# Fitting a helical minibinder to a DUF3088 protein

The surface this binder covers is made mostly of loops, where charged side chains, several of them arginines, lie beside a small nonpolar patch. It belongs to a DUF3088 domain-containing protein from Pseudomonadota. The 94-residue minibinder meets it with its third and fourth helices and its C-terminus. Nothing here is measured in a laboratory: every structure and outcome is computed.

Target sequence: MSLSRDTLFIIKAPFEDRALEGTWFCTSCATMEGALLANPHWANRIDVRRSEFPRPRREIINLIGEGNQSMPVLVLAGGATPPADAKEFEGRYFLDEPKPITRYLAATYGGAGPHP

Starting binder: NIEEIEKEFEEEFKSAPNEEEYAIFLAKELEEILKNGADELKLEKLKEKLILLKEKLKEKYGEKAKSNEKIAAYYNKVREQIKSLGEIVSSKLQ

Computed backbone of the complex, before any changes:
Amino acid sequence: MSLSRDTLFIIKAPFEDRALEGTWFCTSCATMEGALLANPHWANRIDVRRSEFPRPRREIINLIGEGNQSMPVLVLAGGATPPADAKEFEGRYFLDEPKPITRYLAATYGGAGPHP
Amino acid sequence: NIEEIEKEFEEEFKSAPNEEEYAIFLAKELEEILKNGADELKLEKLKEKLILLKEKLKEKYGEKAKSNEKIAAYYNKVREQIKSLGEIVSSKLQ
């Protein structure tokens, strides 16, 4: 099933990690929250889904497979032109790092891109 | 697939002389995973084994460590080994 909108998955903060003690936030996901704050119009064009930390991450698995569960991740809409650095799973394209993601969003929807 | 990971853990753990030696075994497995492309599914399985080892350690020694200096030393030593491995695995599995 093809996505109608580019979909960004971000980990909710704070969270617990069973392998570690204490409470945490994901620094890459915090970067995405900052990018959304700087580019509020992106929220009207893409689907932003804030998810719980523990695996399995079933929504992501259903889209891009068990081997690609890391967040943040942008799964491209069906029919999107994937950038050259996009990864692929069964015909779906995705970006799984903050700079590639925000570069793509700025190029596609306008706004401020990631500073080098 | 959690049931299969638990089964594999129990078989491997039985084969190890103790908790510390099993932590060393898992450290070697982690090194191999990282050397061979850091496959996320393998990392996730290793993370679950680390969690299971932490639980076994706490179950066996957690209360006794509060009142026995020798047990506390061993318990904390292995707990720090598990924590170190967990930090590496979790950093790769964001």
């Amino acid at each position: 099933m093809s996505l109608s909108r580019d979909t960004l998955f971000i980990i909710k903060a704070p969270f617990e990690d069973r392998a570690l003690e204490g409470t945490w936030f994901c620094t890459s996901c915090a970067t995405m929250e900052g990018a959304l704050l700087a580019n509020p119009h992106w929220a009207n064009r893409i689907d932003v889904r804030r998810s719980e930390f523990p695996r399995p991450r079933r929504e992501i698995i259903n889209l891009i497979g068990e081997g690609n569960q890391s967040m943040p991740v942008l799964v491209l809409a069906g029919g999107a032109t994937p950038p050259a650095d996009a990864k692929e799973f069964e015909g779906r394209y995705f970006l799984d790092e903050p700079k590639p993601i925000t570069r793509y969003l700025a190029a596609t929807y306008g706004g401020a891109g990631p500073h080098p | 697939n959690i049931e299969e990971i638990e089964k594999e853990f129990e078989e491997e753990f039985k084969s190890a002389p103790n908790e510390e030696e099993y932590a060393i075994f898992l450290a070697k497995e982690l090194e191999e995973i990282l050397k061979n492309g850091a496959d996320e599914l393998k990392l996730e399985k290793l993370k679950e084994k680390l969690i299971l080892l932490k639980e076994k350690l706490k179950e066996k020694y957690g209360e006794k460590a509060k009142s026995n200096e020798k047990i506390a030393a061993y318990y904390n030593k292995v707990r720090e080994q598990i924590k170190s491995l967990g930090e590496i695995v979790s950093s790769k599995l964001q």

Each candidate is made from the working design, the best one so far. Target residues are always labelled as such, and all others are the binder's.

## Candidate 1

Problem: Are p.Leu41Lys, p.Gly86Ala and p.Glu87Leu predicted to make this a weaker binder of the target?

Solution: No, it is predicted to be stronger, and it becomes the working design. Leu41 rests against target Glu66 and Gly67, whereas Lys41 forms a salt bridge with that glutamate. Gly86 only grazes target Leu20, while Ala86 fits against target Ala19 and Leu20. Leu87 replaces a charged side chain beside the same leucine. Better matching of charge and nonpolar surface probably outweighs the loss of Glu40's contacts with target Gly67, Gln69 and Ser70, though no single mutation can be credited.

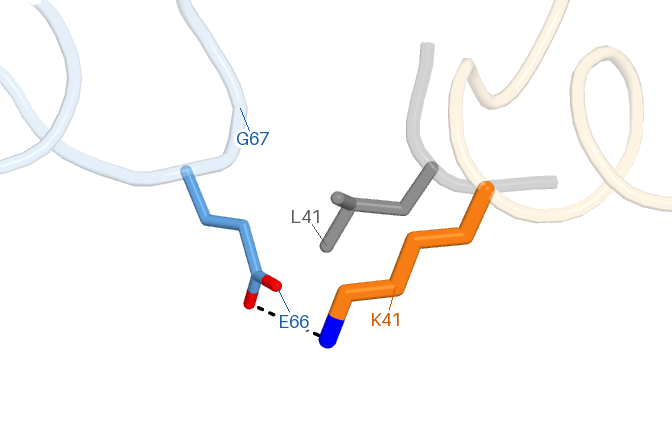
Close-up of p.Leu41Lys, with the old side chain gray, the new one orange, and target Glu66 and Gly67 blue. The close-ups each come from a single predicted structure, whose polar contacts are dashed; the text goes by what most predictions agree on, which may be fewer bonds.

## Candidate 2

Problem: Would the p.Lys58Phe variant be expected to bind less well than the working design?

Solution: No, comparable binding is expected. Neither lysine nor phenylalanine makes a lasting target contact from this helix 3 position, so the ring appears to add nothing. Lys58 stays.

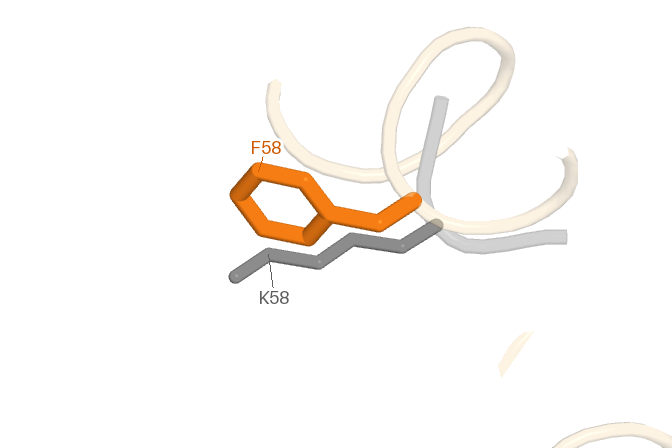
The site of p.Lys58Phe, with no target residue close enough to draw.

## Candidate 3

Problem: How does the variant with p.Lys47Glu, p.Ala86Ile and p.Ser90Lys fare compared with the working design?

Solution: It is predicted to fare worse and is set aside. Glu47 still touches target Ala19 but loses the salt bridge to target Asp17. Lys90 takes over that pairing, replacing serine's hydrogen bond, and Ile86 keeps alanine's partners. At the C-terminus, Leu93 loses its backbone hydrogen bond to target Arg55, and Gln94 leaves target Cys26. An acid near target Asp17 or extra bulk on helix 4 could be responsible.

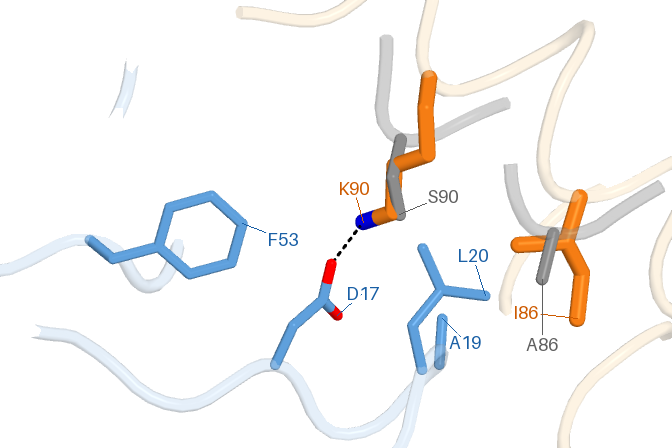
Mutations p.Ser90Lys and p.Ala86Ile with target Asp17, Ala19, Leu20 and Phe53.

## Candidate 4

Problem: Do p.Glu44Arg, p.Glu48Val and p.Ile51Val weaken modelled binding?

Solution: Yes, predicted binding is far weaker, and none is kept. Two salt bridges disappear, Glu44 with target Arg55 and Glu48 with target Arg18. Arg44 now lies against a like charge, and Val48 has no stable partner. The smaller Val51 still meets target Arg18 and Ala19. The result suggests that these target arginines favor acidic neighbors.

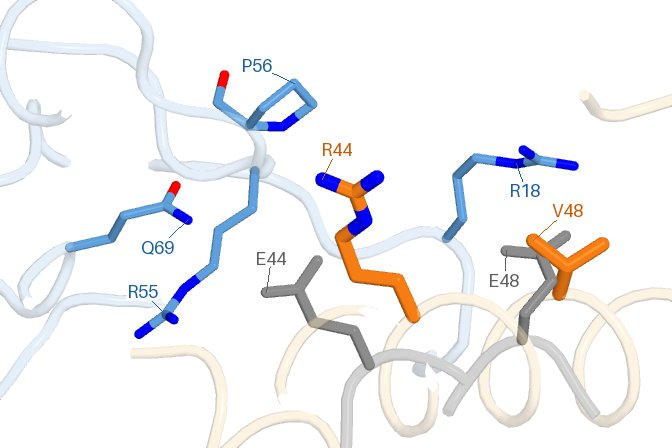
Mutations p.Glu44Arg and p.Glu48Val with target Arg18, Arg55, Pro56 and Gln69.

## Candidate 5

Problem: Is the p.Ile51Ala variant predicted to bind less well than the working design?

Solution: Yes, much weaker binding is expected, so Ile51 stays. Isoleucine spans target Arg18 and Ala19, while alanine reaches only the arginine. A new salt bridge from Glu55 to target Arg18 does not compensate. This lone mutation shows that position 51 matters in the model, probably because its nonpolar bulk fills the space against the loop.

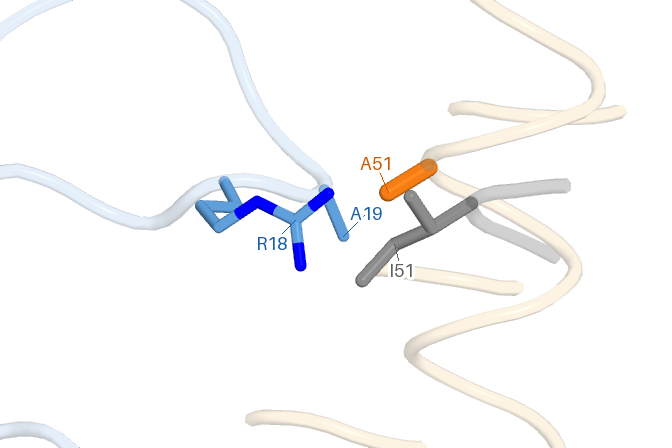
Mutation p.Ile51Ala with target Arg18 and Ala19.

## Candidate 6

Problem: How does the variant with p.Lys83Phe, p.Leu87Phe and p.Leu93Glu compare with the working design?

Solution: It fares worse in the prediction and is dropped. Phe83 gains contact with target Leu20, but Phe87 nearly loses it. Glu93 adds contact with target Phe53 and a backbone hydrogen bond to target Arg57, yet brings negative charge close to target Asp17. Glu44 also loses its salt bridge and packing with target Arg55. The electrostatic costs plausibly exceed the gains.

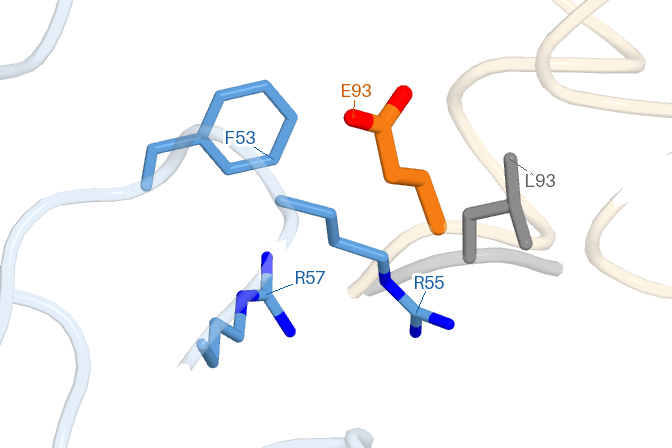
Mutation p.Leu93Glu with target Phe53, Arg55 and Arg57.

## Candidate 7

Problem: Are p.Glu48Tyr, p.Ile51Leu and p.Ser90Lys predicted to make this a weaker binder?

Solution: Yes, it is computed to be far weaker, and the working design stands. The mutations remove the acid paired with target Arg18, reshape the side chain against target Arg18 and Ala19, and replace the serine bonded to target Asp17. The variant cannot be placed reliably on the target, so its contacts offer no explanation.

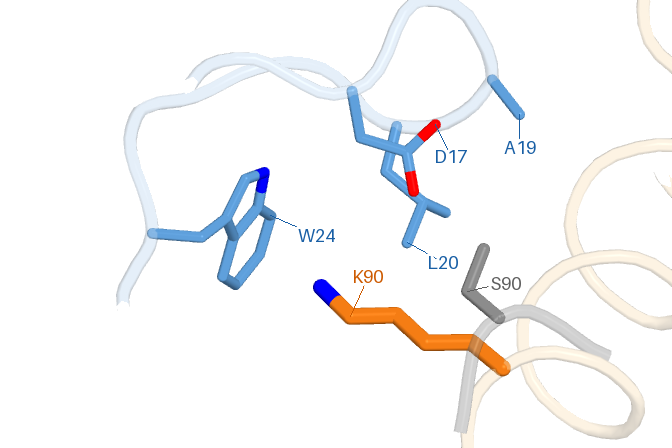
Mutation p.Ser90Lys with target Asp17, Ala19, Leu20 and Trp24.

## Candidate 8

Problem: Would poorer binding be expected with p.Glu40Ala, p.Lys47Met and p.Lys83Glu?

Solution: Yes, far poorer binding is predicted, and the candidate is discarded. In the working design, Glu40 pairs with target Arg55, Lys47 pairs with target Asp17, and Lys83 brushes target Leu20. Alanine and methionine cannot form those salt bridges, which may account for the decline, but the modelled complex is too uncertain to tell.

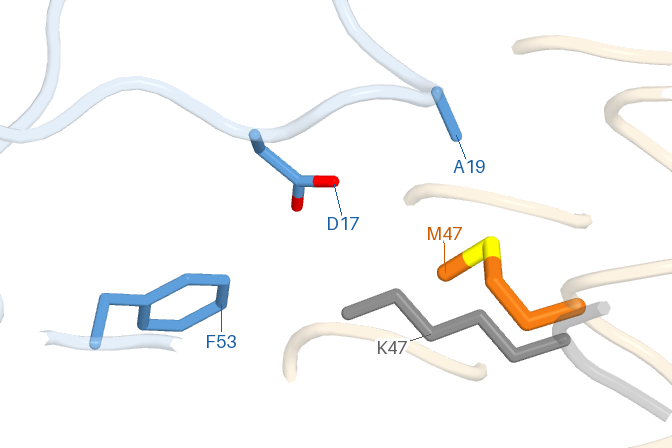
Mutation p.Lys47Met with target Asp17, Ala19 and Phe53.

## Candidate 9

Problem: Could you briefly describe how the variant with p.Glu40Thr, p.Leu93Asp and p.Gln94Ser fares?

Solution: It is predicted to fare about as well as the working design, which stays. Thr40 gives up the salt bridge to target Arg55, but Asp93 forms one with the same arginine, perhaps balancing the loss. Ser94 no longer touches target Cys26, yet keeps the hydrogen bonds to target Arg57 and Met71, since these come from its backbone.

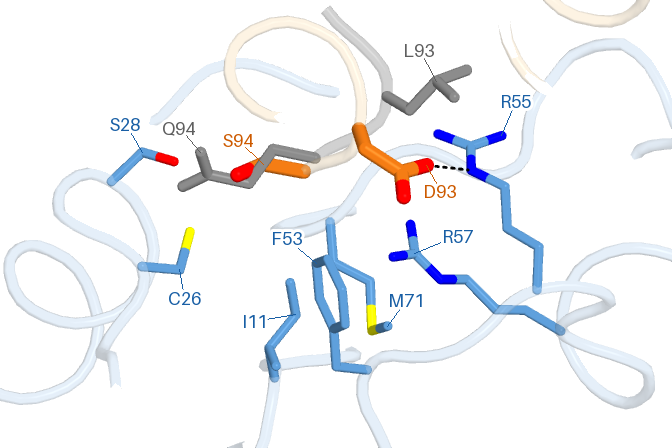
Mutations p.Gln94Ser and p.Leu93Asp with target residues including Cys26, Phe53, Arg55, Arg57 and Met71.

## Candidate 10

Problem: Do p.Glu48Met, p.Ser90Asp and p.Gln94Asn loosen the binder's predicted hold?

Solution: Yes, modelled binding is much weaker, and none is carried forward. Met48 only skims target Arg18, where glutamate makes a salt bridge. Asp90 swaps a hydrogen bond to target Asp17 for a close approach of like charges. These two changes seem the likeliest causes, as Asn94 keeps the backbone bonds and trades contact with target Cys26 for hydrogen bonds to target Ser28 and Met71.

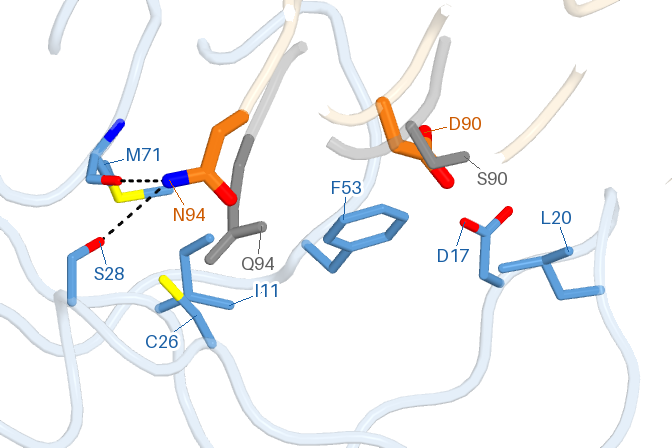
Mutations p.Gln94Asn and p.Ser90Asp with target residues including Asp17, Cys26, Ser28 and Met71.

## Candidate 11

Problem: Would p.Glu21Ala be expected to reduce binding?

Solution: No, similar binding is expected, and the working design is unchanged. The binder's position 21 lies on helix 2, where neither side chain engages the target consistently.

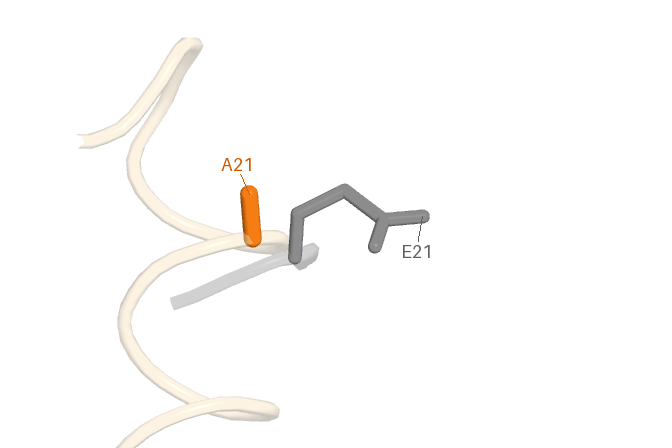
The site of p.Glu21Ala, with no target residue near enough to show.

## Candidate 12

Problem: How does the variant with p.Glu40Gln, p.Ser67Thr and p.Gln81Lys fare beside the working design?

Solution: It fares about equally in the prediction and is not adopted. Gln40 replaces the salt bridge to target Arg55 with a hydrogen bond, suggesting that a neutral polar group can serve here. Positions 67 and 81 have no regular target partner before or after.

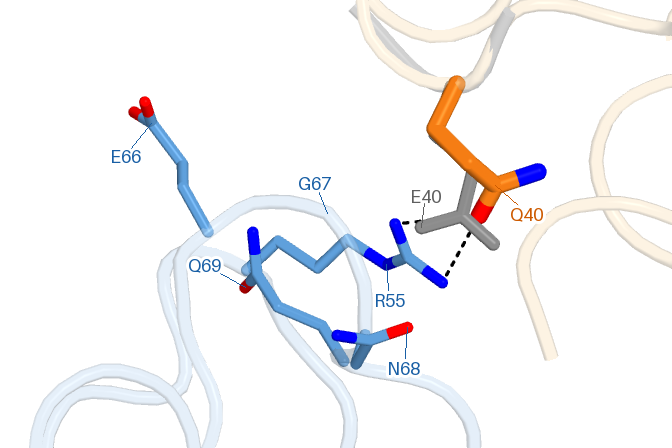
Mutation p.Glu40Gln with target Arg55, Glu66, Gly67, Asn68 and Gln69.

## Candidate 13

Problem: Are p.Lys56Tyr, p.Gln81His and p.Leu85Ile expected to make this a weaker binder?

Solution: No, it is predicted to be stronger, and all three enter the working design. Position 56 on helix 3 and positions 81 and 85 on helix 4 make no persistent target contact in either form, so contacts do not explain the gain. An effect on how the binder's own helices sit is possible but speculative.

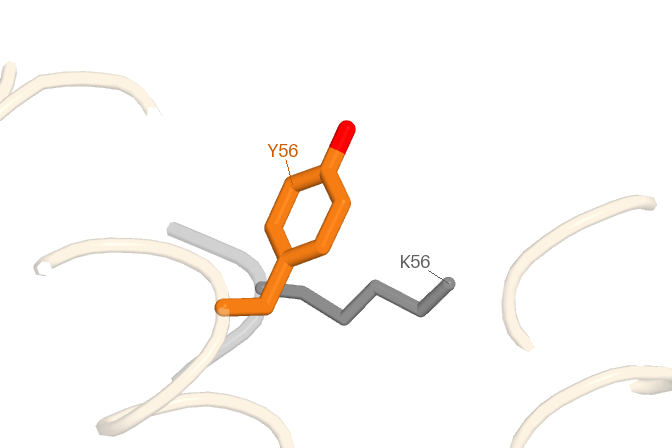
The site of p.Lys56Tyr, with no target residue within drawing range.

## Candidate 14

Problem: Would the p.Arg79Gln variant be expected to bind less well than the working design?

Solution: No, comparable binding is predicted, and Arg79 stays. Glutamine loses the salt bridge from helix 4 to target Glu21, but Lys58 picks up that partner, which may cancel the cost.

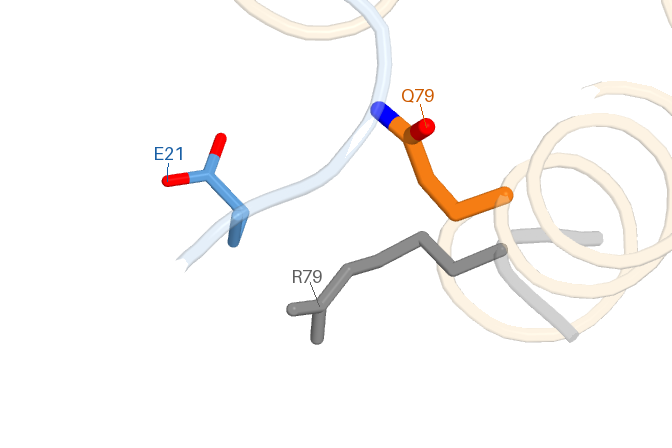
Mutation p.Arg79Gln with target Glu21.

## Candidate 15

Problem: Briefly, how does the variant with p.Ile51Leu, p.Lys54Glu and p.Glu55Tyr compare with the working design?

Solution: It is predicted to fare far worse and is rejected. Leu51 retains contact with target Arg18 and Ala19. However, Glu54 loses lysine's hydrogen bond to the backbone of target Arg18 and its contact with target Ala19, and Tyr55 loses the salt bridge that Glu55 makes to that arginine in the working design. Ala86 also parts from target Ala19 and Leu20, suggesting a poorer fit along the whole loop.

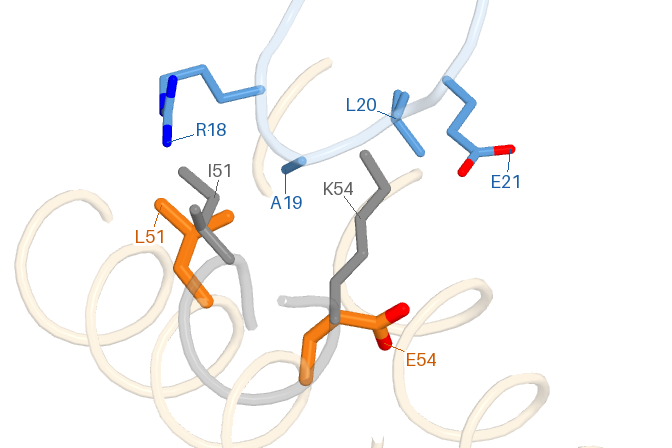
Mutations p.Ile51Leu and p.Lys54Glu with target Arg18, Ala19, Leu20 and Glu21.

## Candidate 16

Problem: Does p.Lys47Tyr weaken predicted binding?

Solution: No, computed binding is stronger, and Tyr47 joins the working design. Tyrosine exchanges the salt bridge to target Asp17 for a hydrogen bond, stays against target Ala19 and adds a hydrogen bond to the backbone of target Arg18. Leu93 also gains a backbone bond to target Arg57. A rigid ring tipped with a hydroxyl seems to suit this loop better than a flexible charged chain.

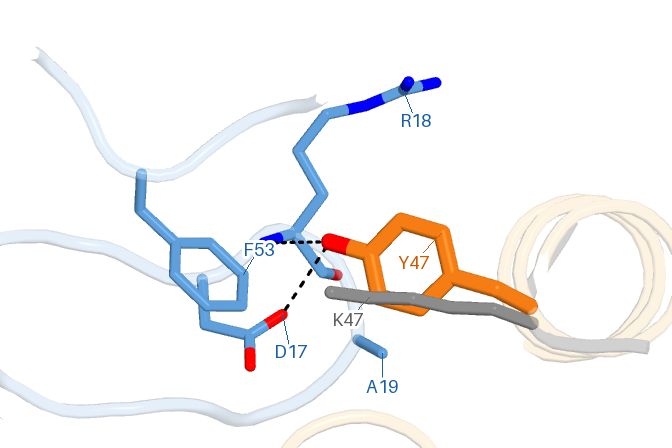
Mutation p.Lys47Tyr with target Asp17, Arg18, Ala19 and Phe53.

## Candidate 17

Problem: Would weaker binding be expected with p.Glu48Ser, p.Ile51Gln and p.Leu87Ile?

Solution: Yes, far weaker binding is expected, and the working design stands. Ser48 loses the salt bridge to target Arg18, Gln51 puts a polar group against target Arg18 and Ala19, and Ile87 scarcely reaches target Leu20. Each could contribute, and a new contact between Tyr47 and target Phe53 does not offset them.

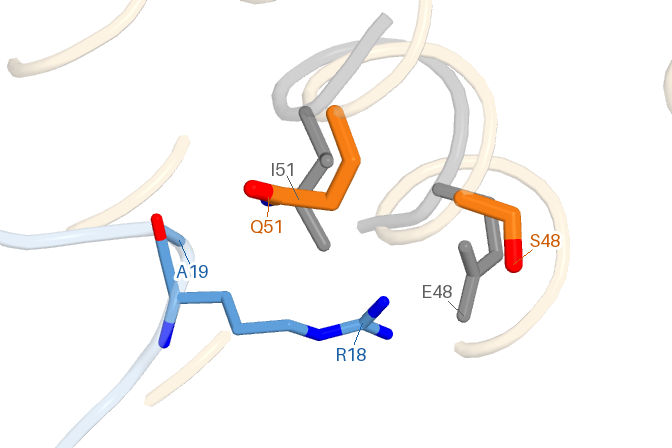
Mutations p.Ile51Gln and p.Glu48Ser with target Arg18 and Ala19.

## The resulting design

The best design is candidate 16, which carries p.Leu41Lys, p.Lys47Tyr, p.Lys56Tyr, p.Gln81His, p.Leu85Ile, p.Gly86Ala and p.Glu87Leu. It is predicted to bind far better than the starting binder, and its interface is modelled with confidence.

Final sequence: NIEEIEKEFEEEFKSAPNEEEYAIFLAKELEEILKNGADEKKLEKLYEKLILLKEYLKEKYGEKAKSNEKIAAYYNKVREHIKSIALIVSSKLQ

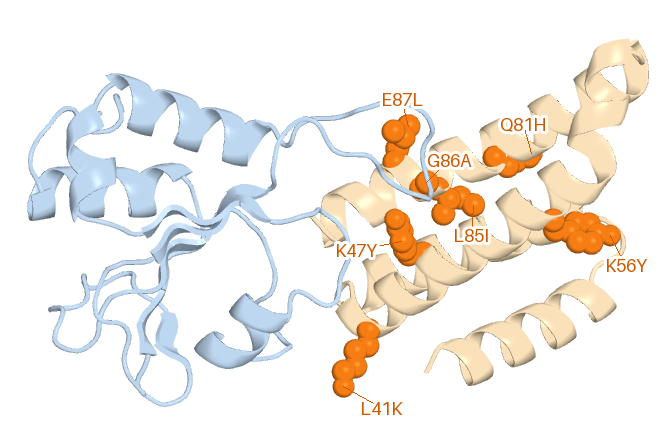
The whole final complex, with the target pale blue, the binder pale orange and side chains that differ from the start as orange spheres.

## What this target wants from a binder

The predictions favor a close fit to the target loop from Asp17 to Leu20. The clearest evidence comes from single mutations: tyrosine, which both packs and hydrogen bonds, outperforms lysine at 47, and isoleucine far outperforms alanine at 51. Combined mutations also point to glutamate at 48 for target Arg18, lysine at 54 for that arginine's backbone, and a small, neutral serine at 90 for target Asp17. Nonpolar Ala86 and Leu87 cover target Ala19 and Leu20.

Elsewhere, the favored design matches charges, setting Glu40 and Glu44 against target Arg55 and Lys41 against target Glu66, although position 40 also tolerates glutamine. Residues 93 and 94 hold target Arg55, Arg57 and Met71 largely through the binder's backbone, which appears to allow some freedom in their side chains.

The predictions argue against replacing Glu48 or Ile51, since every candidate that does so fares far worse. With less certainty, because the mutations come in groups, they also disfavor a charge of either sign at 90, glutamate at 47, 54 or 93, and arginine at 44, facing target Arg55.